# A helical minibinder against an archaeal phage tail assembly protein

## The starting interface

The starting design is a 69-residue minibinder that lays two helices against a phage tail assembly protein from Archaea. Structures and outcomes here are all computed, and none rests on a binding measurement.

Target: MPLKLQGVLSDKITINDYTFEVKGLSRLKAYEYLKKVQEMKLQSEDKVNVDTVCELENWLVDQAISDEKGRQLVKDLPRNEFDQVINLIFKLSGLELTPESKNS

Starting binder: NEQEEELRALERMMAITREQIRVARRRIRRARREGGPEAEEQIVLLKRILNVPLRILNWLKKEYAAAAN

Folding the sequences together gives this model.
């Protein structure tokens, strides 16, 4: 039986009556995300800068949403709605939490 | 022997990811003991950072299991 693959999953979301596509990360982009977290150098014990975390989150949006207006609308969302989009990106990427990691 | 090299690469990435989680969790515990508005902000930021490594580790474990079988 030949291998049948679906590829990167996608979904559509609507913000202010504007609808656009959101895609999951490829395997290579997921590895790149891990590298960016390593570059934050958490072991240095320096205070974590909110701008650095924002840049990481915006990078994720940039990879997942090709529509320029869609990217801007997402970046301007209030925190709780922004988190919903981030969680959707992770779900579409096959990057879900286990029960034990949720208790951290 | 390419399978073995893939498994070793996955093991290295999992080790790095586990260390990031361990460090972030230790910093969260210390911040909880210290308390205060600055510590609370650090806890929020560290939890956001943990969001990524926790998901990556779970995914790497699945990739490792698939490659080992």
């Amino acid at each position: 039986m030949p291998l049948k693959l679906q590829g990167v999953l996608s979904d559509k979301i609507t913000i202010n009556d504007y609808t656009f596509e959101v895609k999951g990360l490829s395997r290579l982009k997921a590895y790149e995300y891990l590298k960016k977290v390593q570059e934050m150098k958490l072991q240095s014990e320096d205070k974590v800068n909110v701008d650095t975390v924002c840049e990481l989150e915006n990078w994720l949006v940039d990879q997942a949403i090709s529509d320029e207006k869609g990217r801007q609308l997402v970046k301007d969302l209030p925190r709780n709605e922004f988190d919903q989009v981030i969680n959707l990106i992770f779900k579409l990427s096959g990057l879900e939490l286990t029960p034990e990691s949720k208790n951290s | 022997n390419e399978q073995e090299e893939e498994l070793r690469a996955l093991e290295r990435m999992m080790a790095i990811t586990r260390e990031q989680i361990r460090v972030a969790r230790r910093r969260i515990r210390r911040a909880r003991r210290e308390g205060g508005p600055e510590a609370e902000e650090q806890i929020v930021l560290l939890k956001r950072i943990l969001n990524v490594p926790l998901r990556i580790l779970n995914w790497l474990k699945k990739e490792y299991a698939a490659a080992a079988n």

Binder helix 1 runs from the target's Y31 and Q38 to a loop spanning L42 to D46. Helix 2 begins beside the target's K47 and V48, crosses a hydrophobic patch around M40 and V53, and reaches F90 and the loop containing L95. Each mutant is compared with the current lead, initially this design.

## The arginines and the central patch

The R27L/R48S mutant looks like a worse binder than the current lead in the prediction. Binder R27 hydrogen-bonds to the backbone of target L42 and D46 and forms a salt bridge with E45; leucine can do neither and rests on S44. Binder S48 gains a hydrogen bond to target E57 but gives up the arginine's packing on V53 and R79. Either swap could be responsible.

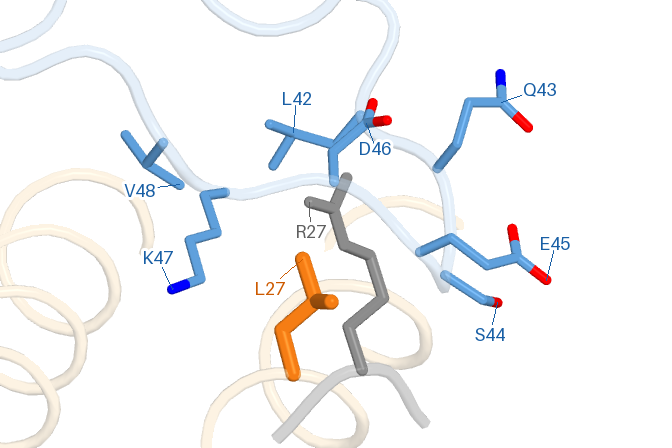
R27L beside the target's L42 to V48 loop, with the old side chain gray, the new one orange and target residues blue. Each close-up shows one of several predicted models, with close polar atoms joined by dashes; some don't hold up in repeat predictions, and the text doesn't count them.

R48Y/R55V is dropped, with far weaker predicted binding. Binder R48 lies against target V53 and R79, while R55 packs on F90 and L95 to L97 and hydrogen-bonds to the L95 backbone. The mutant cannot be placed reliably on the target, so its contacts cannot separate the two swaps.

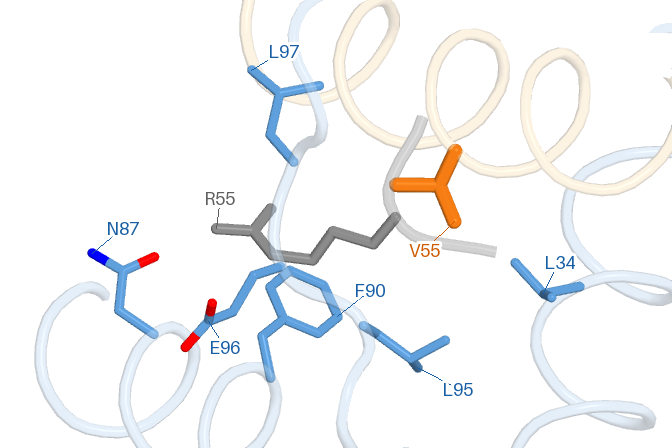
R55V with target F90, L95, E96 and L97.

With I49E, predicted affinity decreases sharply. Binder I49 sits among target M40, L42, V48 and V53, and the mutant has no dependable bound arrangement. The likely cost is stripping water from a carboxylate in a greasy pocket that offers no compensating charge.

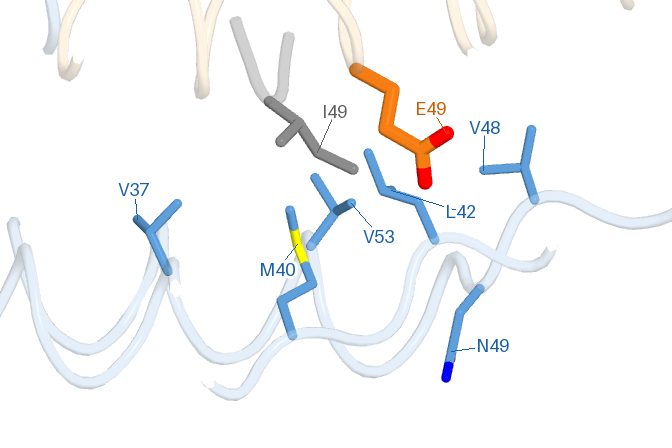
I49E among target M40, L42, V48 and V53.

Here I49V raises predicted binding, and the mutant becomes the current lead. Valine keeps target M40 and trades L42, V48 and V53 for V37. It remains hydrophobic and β-branched but is one carbon smaller, which may let the helix settle more comfortably.

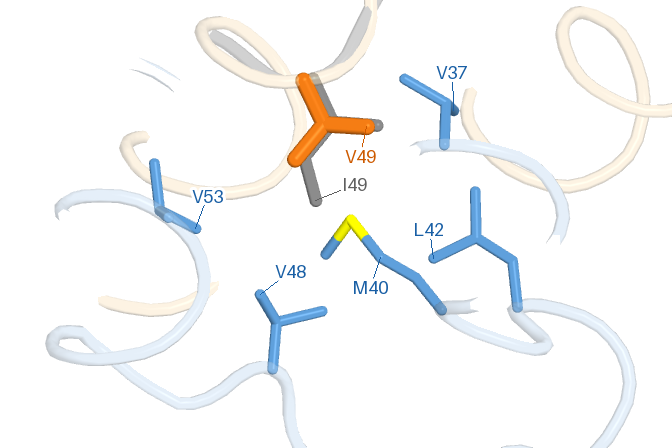
I49V with target V37, M40, L42, V48 and V53.

## The start of helix 1 and the end of helix 2

When R8E goes into the binder, modelled affinity holds, and the lead is unchanged. Neither side chain at this early helix 1 position makes lasting contact with the target, which probably explains why reversing the charge matters so little.

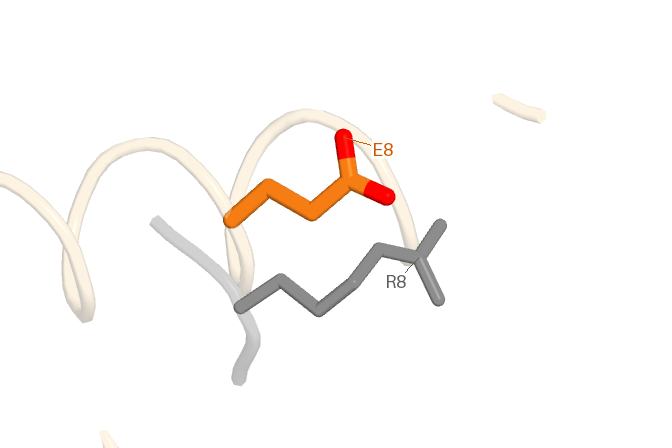
R8E, with no target residue near enough to draw.

Under R55V, predicted affinity moves steeply downward. In the lead, binder R55 packs on target F90, L95 and L97 and hydrogen-bonds to N87 and the L95 backbone. Valine still touches the L95 to L97 loop, but loses F90 and the hydrogen bonds. Arginine's long hydrocarbon stem and polar tip seem to suit this site together. This swap alone could account for the earlier R48Y/R55V result.

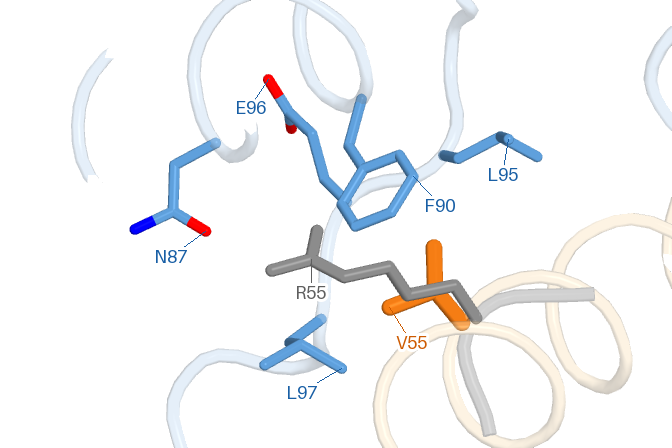
R55V with target N87, F90 and L95 to L97.

The I56L mutant is predicted to be a better binder and takes over as lead, retaining I49V. Where isoleucine touches only target L34, leucine also reaches A30 and Y31, and binder I16 and T17 join the packing on L34. Moving the branch farther from the backbone appears to fit this helical face better, even though binder R55 loses its hydrogen bonds in this model.

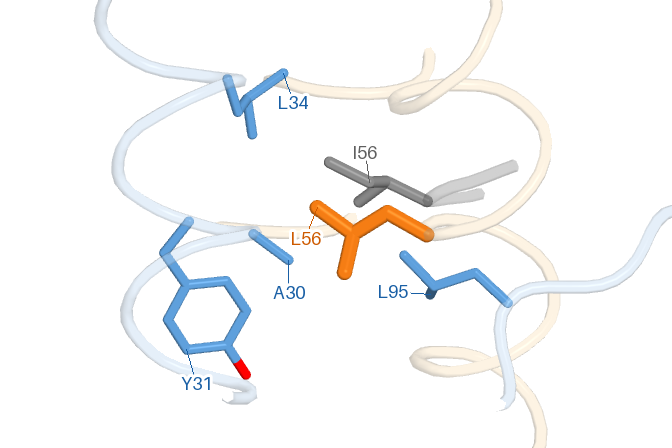
I56L against target A30, Y31 and L34.

R55W/W59D is set aside, being computed to bind far more weakly. Binder W55 retains target L95 but exchanges F90, E96 and L97 for A30 and S93. Binder W59 packs on target R27, which the short aspartate hardly reaches. A new salt bridge from binder E63 to that arginine evidently does not compensate, and the loss cannot be assigned to one swap.

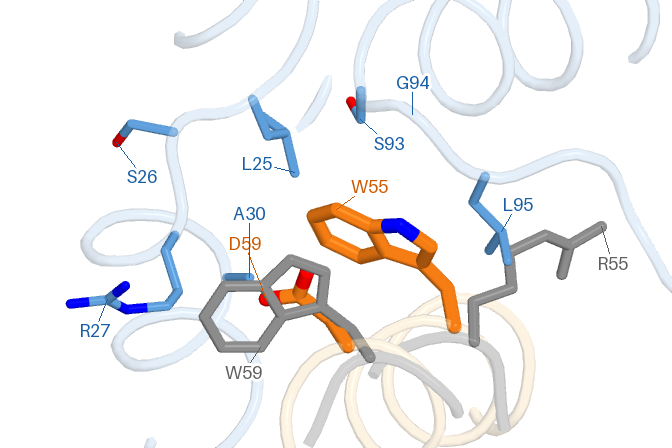
R55W/W59D near target R27, A30, S93 and L95.

With W59F, predicted affinity is maintained, and the lead keeps its tryptophan. Phenylalanine preserves the packing on target R27 and also touches L95. A smaller aromatic ring thus seems sufficient here.

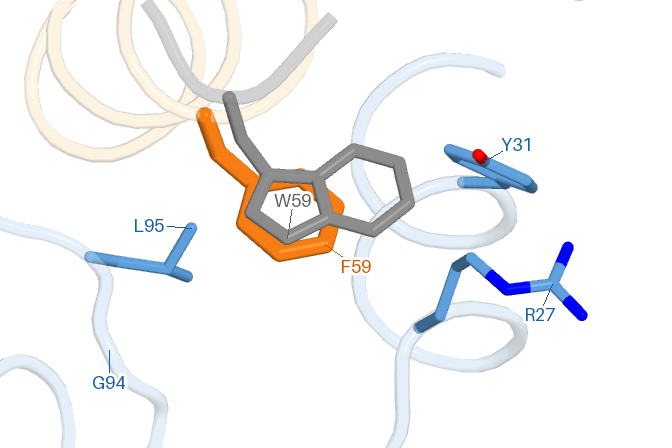
W59F with target R27, Y31 and L95.

## Along the target's helices and the K47 loop

Here M13L keeps modelled binding steady and is not adopted. Methionine and leucine at this helix 1 position both pack on target Y31. Being hydrophobic and similar in size, they appear to cover the ring about equally well.

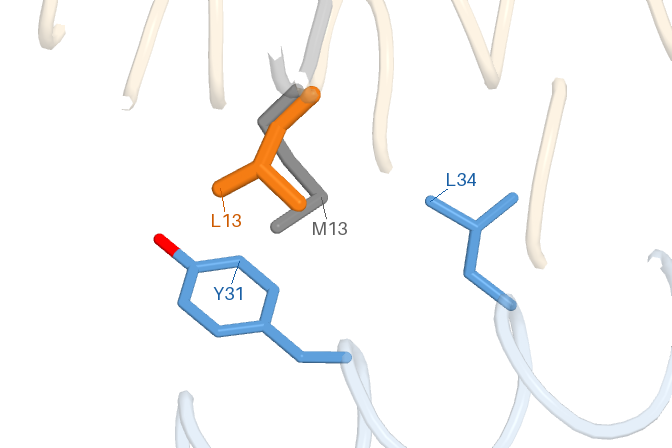
M13L beside target Y31 and L34.

When L45V is introduced, predicted affinity falls a long way. Valine touches the same target residues as leucine, V48, V50 and V53, so the partners alone do not explain the size of the loss. Nearby, binder L46 loses target V48 and binder P53 loses Y33. Valine's shorter reach and lower helix propensity may loosen this stretch of helix 2.

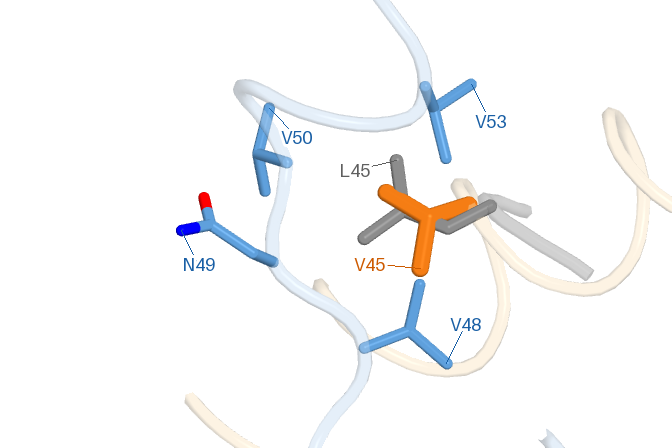
L45V against target V48, V50 and V53.

Under R27L/R55Y, computed affinity drops heavily, and no trustworthy complex emerges. The swaps remove both the arginine that hydrogen-bonds to the backbone of target L42 and D46 and the one that packs between F90 and L97. Their shares are unknown, though the result agrees with earlier losses involving these positions.

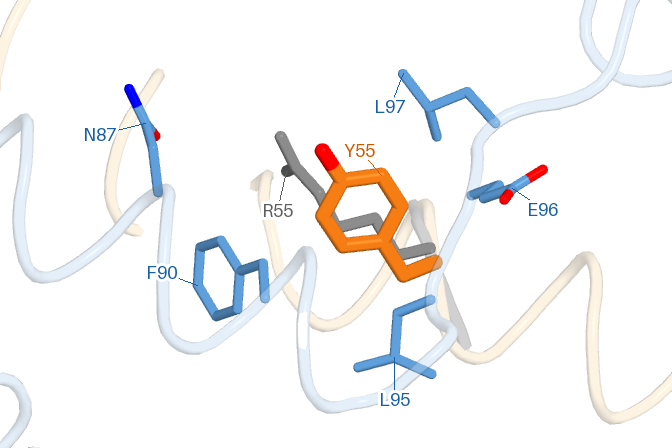
R55Y with target N87, F90 and L95 to L97.

The E38F mutant looks neither better nor worse than the current lead in predicted binding, so the lead stays. Binder E38, early in helix 2, forms a salt bridge with target K47; phenylalanine keeps only the packing on that lysine. Salt bridges at an interface's rim often contribute little because water competes for both charges, and that may apply here.

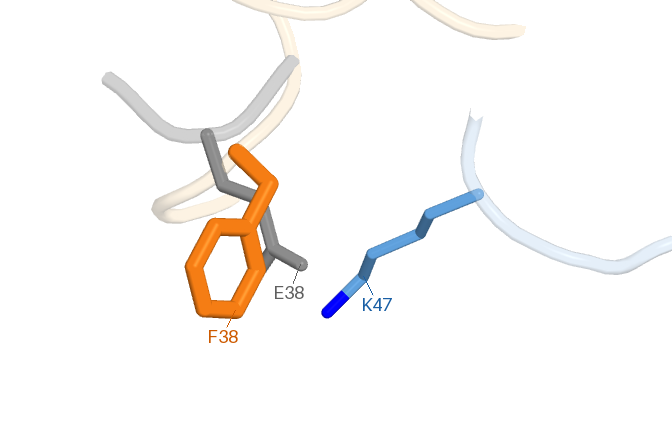
E38F beside target K47.

## The middle of helix 2 and its neighbours

R48E is discarded, as it is predicted to bind far worse. The swap looks attractive on paper: binder R48 lies close to the like-charged target R79, and glutamate makes a salt bridge there while still packing on V53. But it also sits near target E57 and loses the packing on R79. The new repulsion and shorter side chain may outweigh the bridge, a reminder to consider every neighbouring charge.

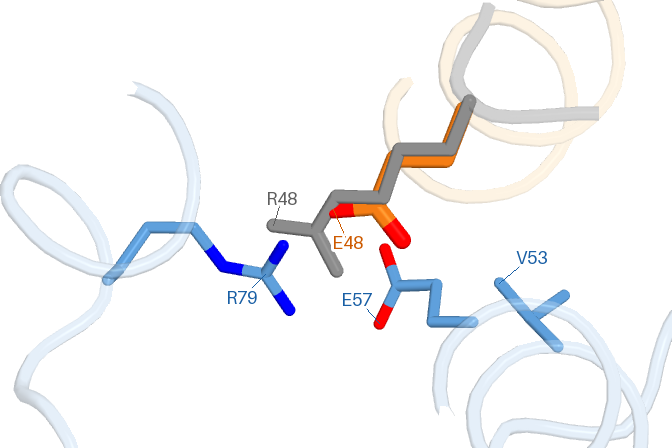
R48E with target V53, E57 and R79.

With R25Q/V52S, modelled affinity decreases greatly. Binder R25, on helix 1, hydrogen-bonds to the backbone of target S101 and N103 and packs on S104, whereas glutamine holds no persistent contact. Binder V52 packs on target Y33 and F90; serine keeps Y33 and hydrogen-bonds to it, but loses F90. Lost polar anchoring, lost hydrophobic cover or both could be the cause.

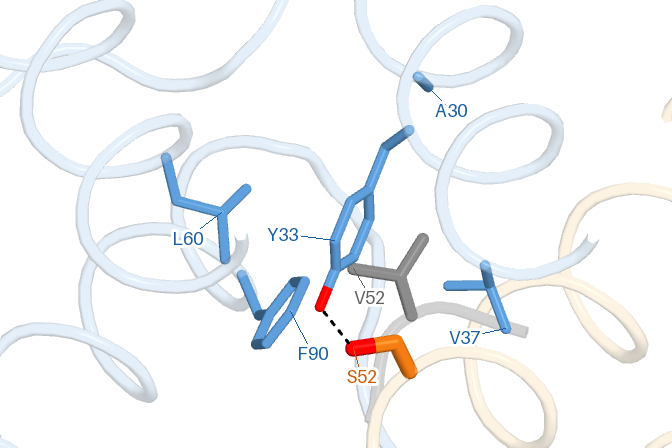
V52S with target Y33, V37 and F90.

Here M13L/P53L raises predicted binding substantially, and both swaps are kept. Binder P53 touches target Y33, while L53 packs on V37. Binder L13 now covers target Y31 and L34, and binder L10 also reaches Y31. Hydrogen bonds form between target Q38 and the binder's L13 backbone, T17 and Q20. Because M13L alone is neutral, P53L is the probable driver, perhaps in cooperation with it. Proline lacks the amide hydrogen a helix needs, so replacing it may regularize helix 2 and reseat both helices.

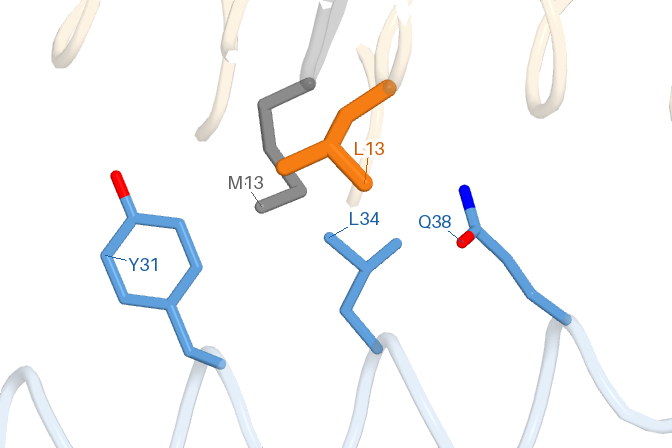
M13L with target Y31, L34 and Q38.

## What the target wants from a binder

The best design overall is M13L/I49V/P53L/I56L, predicted to bind far better than the start, with a confidently modelled interface.

Final binder: NEQEEELRALERLMAITREQIRVARRRIRRARREGGPEAEEQIVLLKRVLNVLLRLLNWLKKEYAAAAN

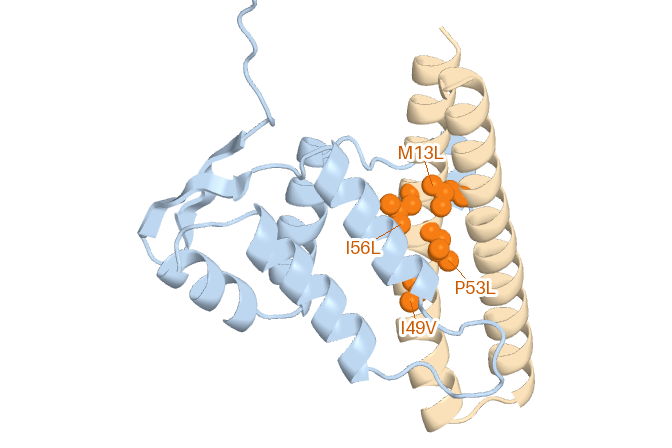
The final complex, with the target pale blue, the binder pale orange and side chains that differ from the start as orange spheres.

The predictions favor a closely fitted hydrophobic stripe on binder helix 2: leucine at 45 against target V48, V50 and V53, valine at 49 against M40 and L42, and leucines at 53 and 56 against the helix bearing L34 and V37. Shape counts as well as hydrophobicity, since valine helps at 49 and hurts at 45. Binder position 59 accepts either aromatic ring tried, and 13 accepts methionine or leucine over target Y31.

Around that stripe, they favor arginine at binder position 55, reaching target F90 and the L95 loop, and at 48, despite nearby target R79. Keeping binder R25, R27 and V52 is prudent, although each is changed only alongside another swap. Binder positions 8 and 38 tolerate the swaps tried. The features to avoid are a buried charge at binder position 49, an acid at 48, a short side chain at 45 or 55 and, probably, proline at 53.